The target is an AprI/Inh family metalloprotease inhibitor from Hyphomicrobiales, possibly one domain of the full protein. Its binding site combines strands, loops and short helices, with hydrophobic side chains among charged ones.

Target sequence: MKRLSEFARVRAPRKAWLAIAILAASPALALDAKSEQSATGVWRLSQGAGRECTIQLRSEARGQGRAIGIPPGCRHAMPGVAKVAGWKLQGPDRIELLDKGGASVLAFASDNGELTAKGARGEYYALVAANEPRKPQRAPQAQHAARGPSVPAGEIPGRYSILRETNKDTGCMLTLHPGGKAQLAPACRDNGIVVFDPVGWSFSGGRLILRARKGHHANFEYTEDQSWQKDAKEGGKKLGFRKM

Starting minibinder, 75 residues: QNFNMDNIYDRYLFLKRLLDKLQASGIGASDEIVQEIIDELKENFDVDFVKTRDELYEFLKGEIEFNEKVLESQF

The structures and binding effects described here may be plausible, but all are computed and none is measured.

The starting binder, our first lead, docks mainly through its third helix. Its Phe66 lies against target Thr54, Ile55, Gln56, Gly69 and Pro71, while its Glu63 rests on target Pro72 and hydrogen bonds to the backbone of Gly73. Swaps always refer to binder residues and are made on the current lead.

For the Glu72Ile/Phe75Leu design, predicted affinity rises. Neither original residue, at the end of helix 3 and in the tail beyond it, has a steady contact. In a shifted pose, Ile72 meets target Val195, Phe196 and His216. Leu75 nestles against target Gly192, Ile193, Phe196, Lys230 and Leu239, and its backbone hydrogen bonds to Arg164. Binder Glu68 also settles against target Lys214. Covering this largely hydrophobic patch with aliphatic side chains probably explains the gain, though the credit cannot be divided. This design becomes the current lead.

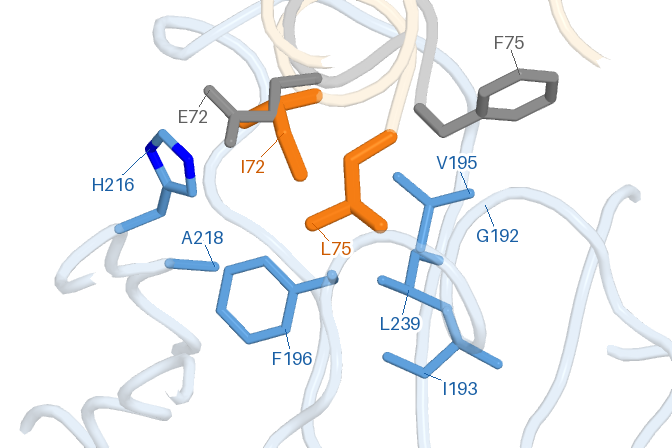
Glu72Ile/Phe75Leu near target Ile193, Val195, Phe196, His216 and Leu239, with old side chains in gray, new ones in orange and target residues in blue. These views use one predicted model apiece and draw its polar contacts as dashes; the text goes by what most predictions agree on, which may be fewer bonds.

The predicted effect of Tyr9Met/Glu68Pro is strongly unfavorable. In the current lead, Tyr9 of helix 1 lies on target Asn191 and Val195, and Glu68 forms a salt bridge with target Lys214. The variant cannot be placed reliably. Methionine lacks the flat ring, while proline removes the charge and probably distorts helix 3, so either could be responsible.

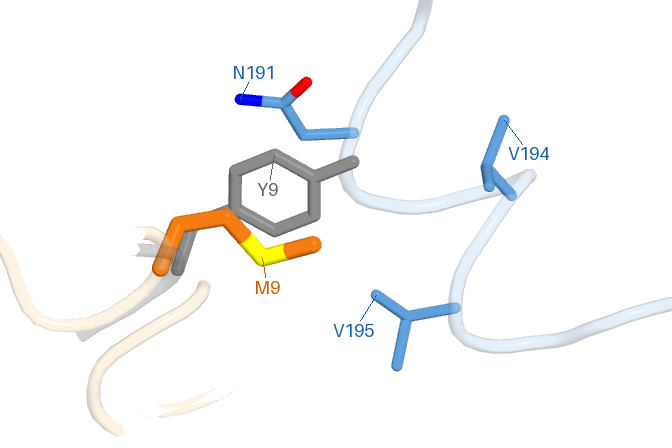
Tyr9Met overlaid on the earlier pose, beside target Asn191, Val194 and Val195.

Asp48Ile/Phe59Leu greatly weakens predicted affinity. Loop residue Asp48 has no lasting contact, and Phe59 of helix 3 only grazes target Pro72 and Gly73. Such sparse contacts do not explain why the variant has no dependable pose; the swaps may disturb the binder's own fold.

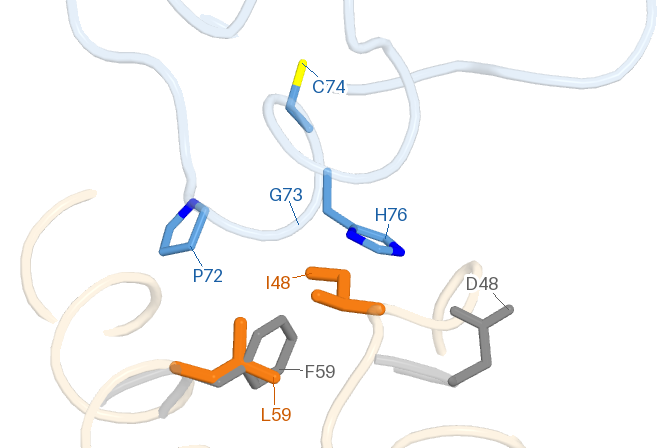
Asp48Ile/Phe59Leu overlaid on the earlier pose, near target Pro72, Gly73 and His76.

Following Tyr12Arg/Glu63Asp, the modelled complex is much less stable. Tyr12 of helix 1 had covered target Val195, a poor partner for a charged arginine. Aspartate keeps the charge of Glu63 but is one carbon shorter and may not reach the target's Gly73 backbone. With no trustworthy pose, both explanations remain tentative.

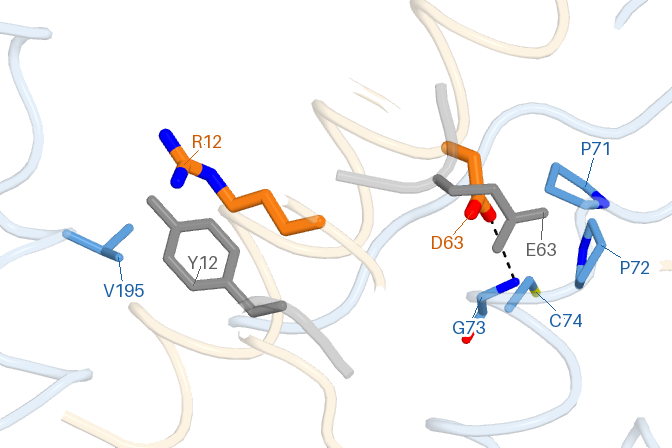
Tyr12Arg/Glu63Asp with target Pro72, Gly73 and Val195.

Glu68Asp/Ile72Tyr seems, in the model, to diminish affinity sharply. Asp68 keeps the salt bridge to target Lys214 but no longer packs against it. Tyr72 gives up target Val195, retains Phe196 and His216, and adds His217, including a hydrogen bond to its backbone. The pose shifts and binder Phe66 leaves target Ile70, suggesting that an extra hydrogen bond cannot make up for a poorer overall fit.

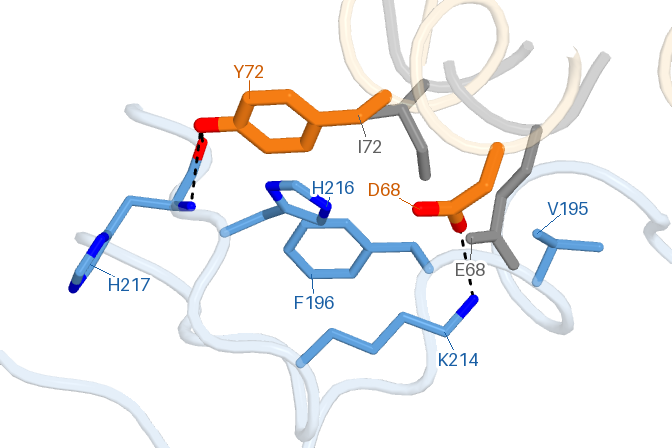
Glu68Asp/Ile72Tyr with target Val195, Phe196, Lys214, His216 and His217.

Phe66Glu severely destabilizes the predicted complex. In the current lead, this helix 3 ring covers target Thr54, Ile55, Gly69, Ile70 and Pro71; with glutamate, no convincing pose emerges. Here a single swap accounts for the loss, probably because it replaces a broad nonpolar surface with a charge that is costly to bury.

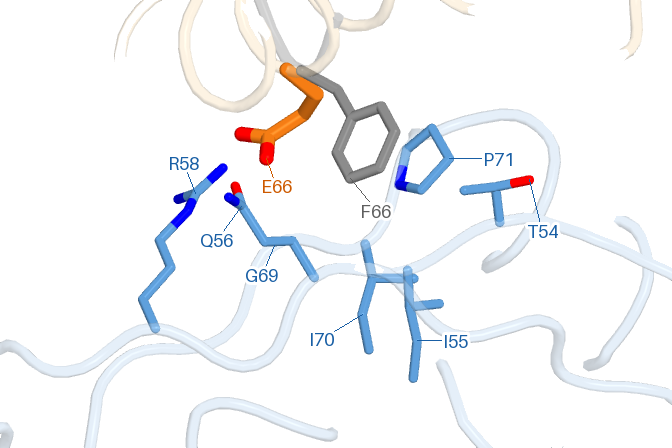
Phe66Glu overlaid on the earlier pose, against target Thr54, Ile55, Gly69, Ile70 and Pro71.

For the Asp48Arg/Glu68Lys design, predicted affinity falls steeply. Arg48 brings a positive charge close to target Arg51, where aspartate had no steady partner, and Lys68 forfeits the salt bridge to target Lys214. The binder moves, gaining a salt bridge from its Asp6 to target Arg134 but losing the contacts of Tyr9 and Tyr12. Both new charges appear ill suited to their basic neighbors.

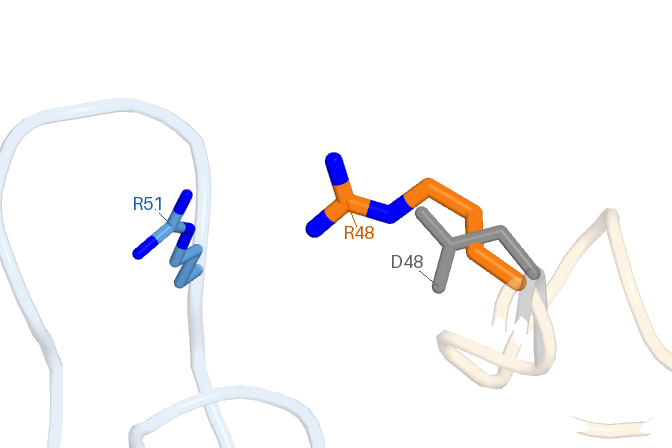
Asp48Arg near target Arg51, with the old binder overlaid on the new pose.

The computed effect of Lys69Asn is favorable. Lys69, in helix 3, lies against target Arg58, placing like charges together. Neutral asparagine keeps that contact, so relief of repulsion is the likely benefit, even though binder Tyr12 slips off target Val195. The swap is carried forward in the new current lead.

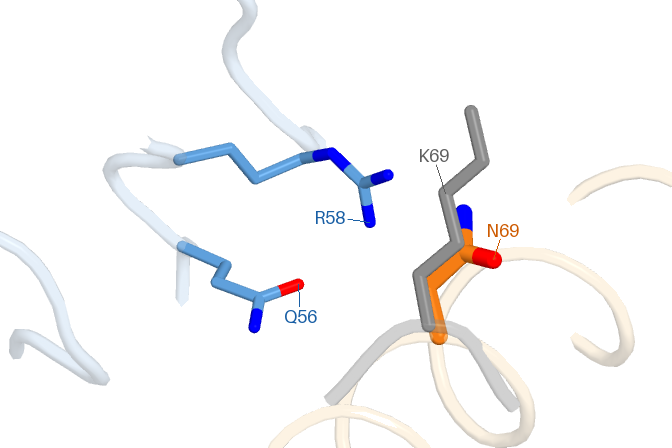
Lys69Asn beside target Gln56 and Arg58.

Phe49Leu/Glu63Ala greatly weakens predicted affinity. Loop residue Leu49 still touches target His76, as phenylalanine did, and Ala63 still touches target Pro72. Alanine, however, cannot form the side-chain hydrogen bond to target Gly73. New packing on that glycine by binder Asp46 and Phe59 apparently fails to compensate, although the smaller residue at 49 may also contribute to the loss.

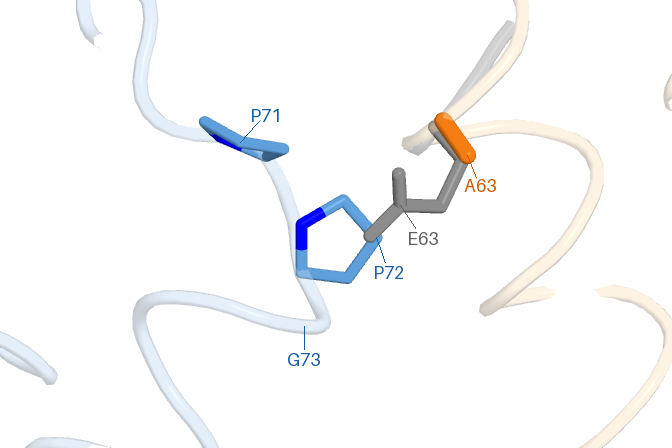
Glu63Ala beside target Pro71, Pro72 and Gly73.

Following Glu63Ile/Ile72Trp, the modelled complex is far less stable. Ile63 only brushes target Pro71 and Pro72, and the hydrogen bond to Gly73 is again missing. Trp72 reaches the same target residues as isoleucine, but binder Glu68 stops packing on target Lys214. A few contacts form elsewhere, yet the missing bond, the bulkier ring or both seem to outweigh them.

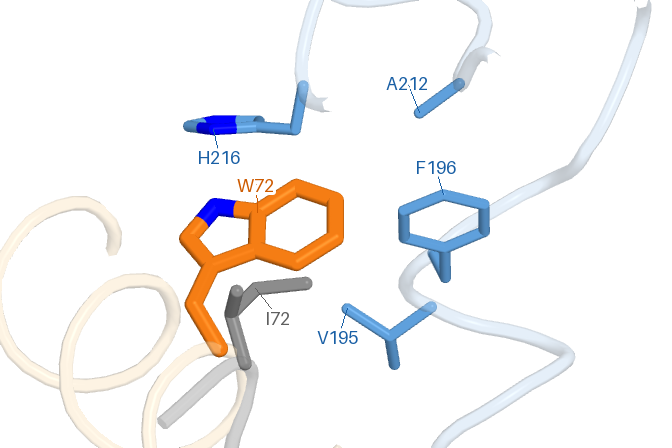
Ile72Trp with target Val195, Phe196 and His216.

Phe59Tyr/Glu68Asp seems to diminish computed affinity greatly. Tyr59 sits more fully on target Pro72 than phenylalanine did, but the pose shifts, and Asp68 loses target Lys214 and merely skims Val195. Both Asp68 designs give up the packing on that lysine, which suggests that the length of glutamate matters along with its charge.

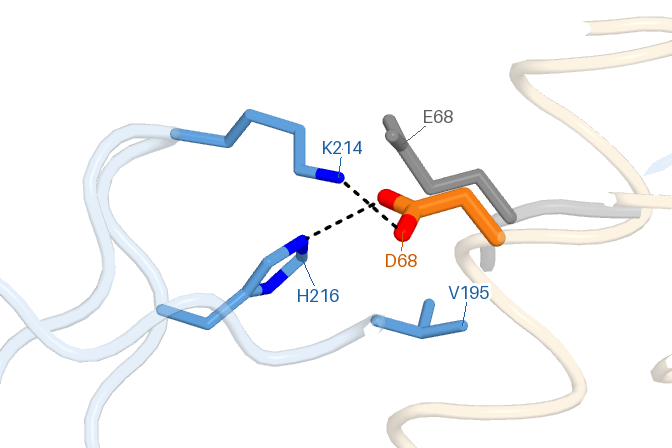
Glu68Asp near target Val195, Lys214 and His216.

Asn2Val/Ile27Pro stabilizes the predicted complex. Both positions lie in loops and make no steady target contact before or after, so the contacts offer no explanation. Proline may stiffen its loop, but that is conjecture. Both swaps pass into the current lead.

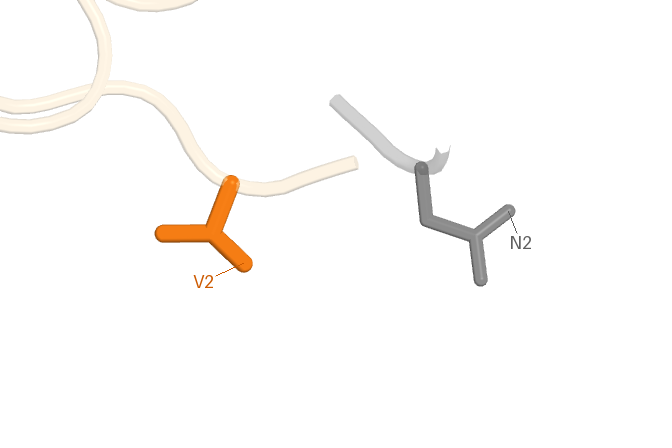
Asn2Val, with the old binder overlaid on the new pose and no target residue close enough to draw.

For the Gly62Glu/Gln74Arg design, predicted affinity falls. Both positions are in helix 3. Gln74 had hydrogen bonded to target Glu132, whereas Arg74 ends up near the like charge of target Lys237. Glu62 presses on target Pro72, which glycine scarcely reached. The pose shifts and binder Glu63 loses its hydrogen bond to target Gly73, perhaps because the added side chain crowds it.

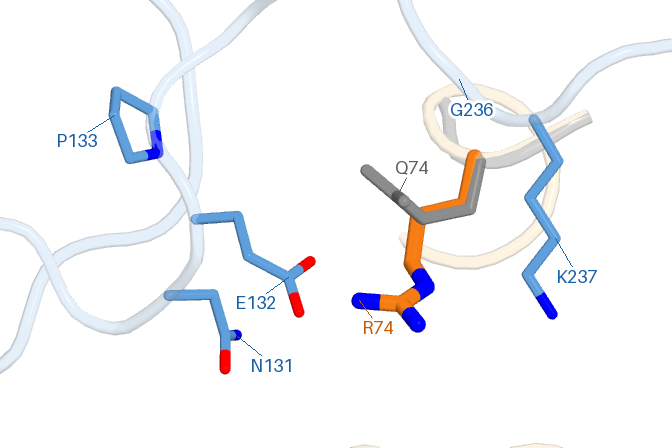
Gln74Arg among target Asn131, Glu132, Gly236 and Lys237.

The predicted effect of Glu58Val/Glu63Tyr is strongly unfavorable. Residue 58, in helix 3, trades a glancing contact with target Pro72 for packing on Val42. Tyr63 lies on target Pro71 and Gly73 without the hydrogen bond. The binder shifts, and its Glu55 gains a salt bridge to target Arg58, but its Phe49 leaves His76 and its Phe66 leaves Thr54 and Ile55. The new contacts appear to be poor replacements.

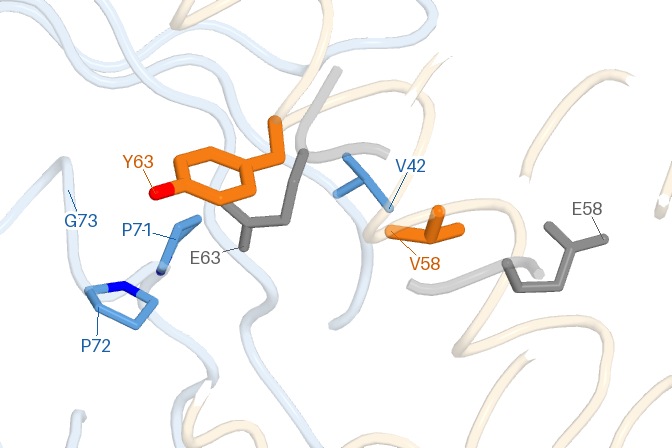
Glu58Val/Glu63Tyr with target Val42, Pro71, Pro72 and Gly73.

Phe59Tyr/Gln74Arg leaves predicted affinity about where it is, and the current lead stays. Tyr59 rests on target Pro72 as phenylalanine does in this lead. Arg74 gives up the hydrogen bond to target Glu132 and only grazes Asn131, Gly236 and Lys237. Unless the two effects cancel, both swaps are tolerated, which points to Glu68Asp and Gly62Glu as the likelier liabilities in the earlier pairings.

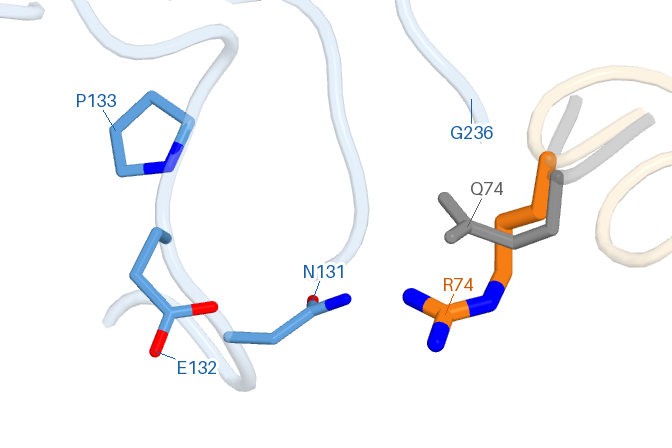
Gln74Arg near target Asn131, Glu132 and Gly236.

The best design overall carries Asn2Val/Ile27Pro/Lys69Asn/Glu72Ile/Phe75Leu. It is predicted to bind far better than the starting binder, with a confidently modelled interface.

Final sequence: QVFNMDNIYDRYLFLKRLLDKLQASGPGASDEIVQEIIDELKENFDVDFVKTRDELYEFLKGEIEFNENVLISQL

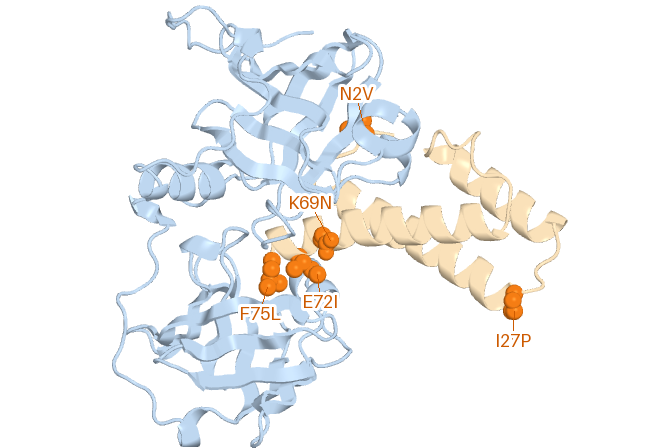
The final complex, with the target in pale blue, the binder in pale orange and side chains that differ from the start as orange spheres.

The predictions favor a binder whose third helix and tail carry most of the interface. They favor phenylalanine at 66 on the target surface around Ile55 and Pro71, and the aliphatic pair Ile72 and Leu75 around target Phe196. Glutamate is preferred at 63, where it reaches the target's Gly73 backbone, and at 68, where it packs and pairs with target Lys214. Every design replacing either fares much worse, though always with a second swap present. Position 69 does better with neutral asparagine than with lysine beside target Arg58.

Supporting contacts come from binder Tyr9, Tyr12 and Leu71 on target Val195, Phe49 on His76, an aromatic ring at 59 on Pro72, and Val70 and Ser73 at Gln56. Position 74 appears more forgiving. The predictions argue against an acid at 66 and, less directly, against shortening either key glutamate, putting large rings at 72, filling the space at Gly62, or adding positive charge opposite target Arg51 and Lys214.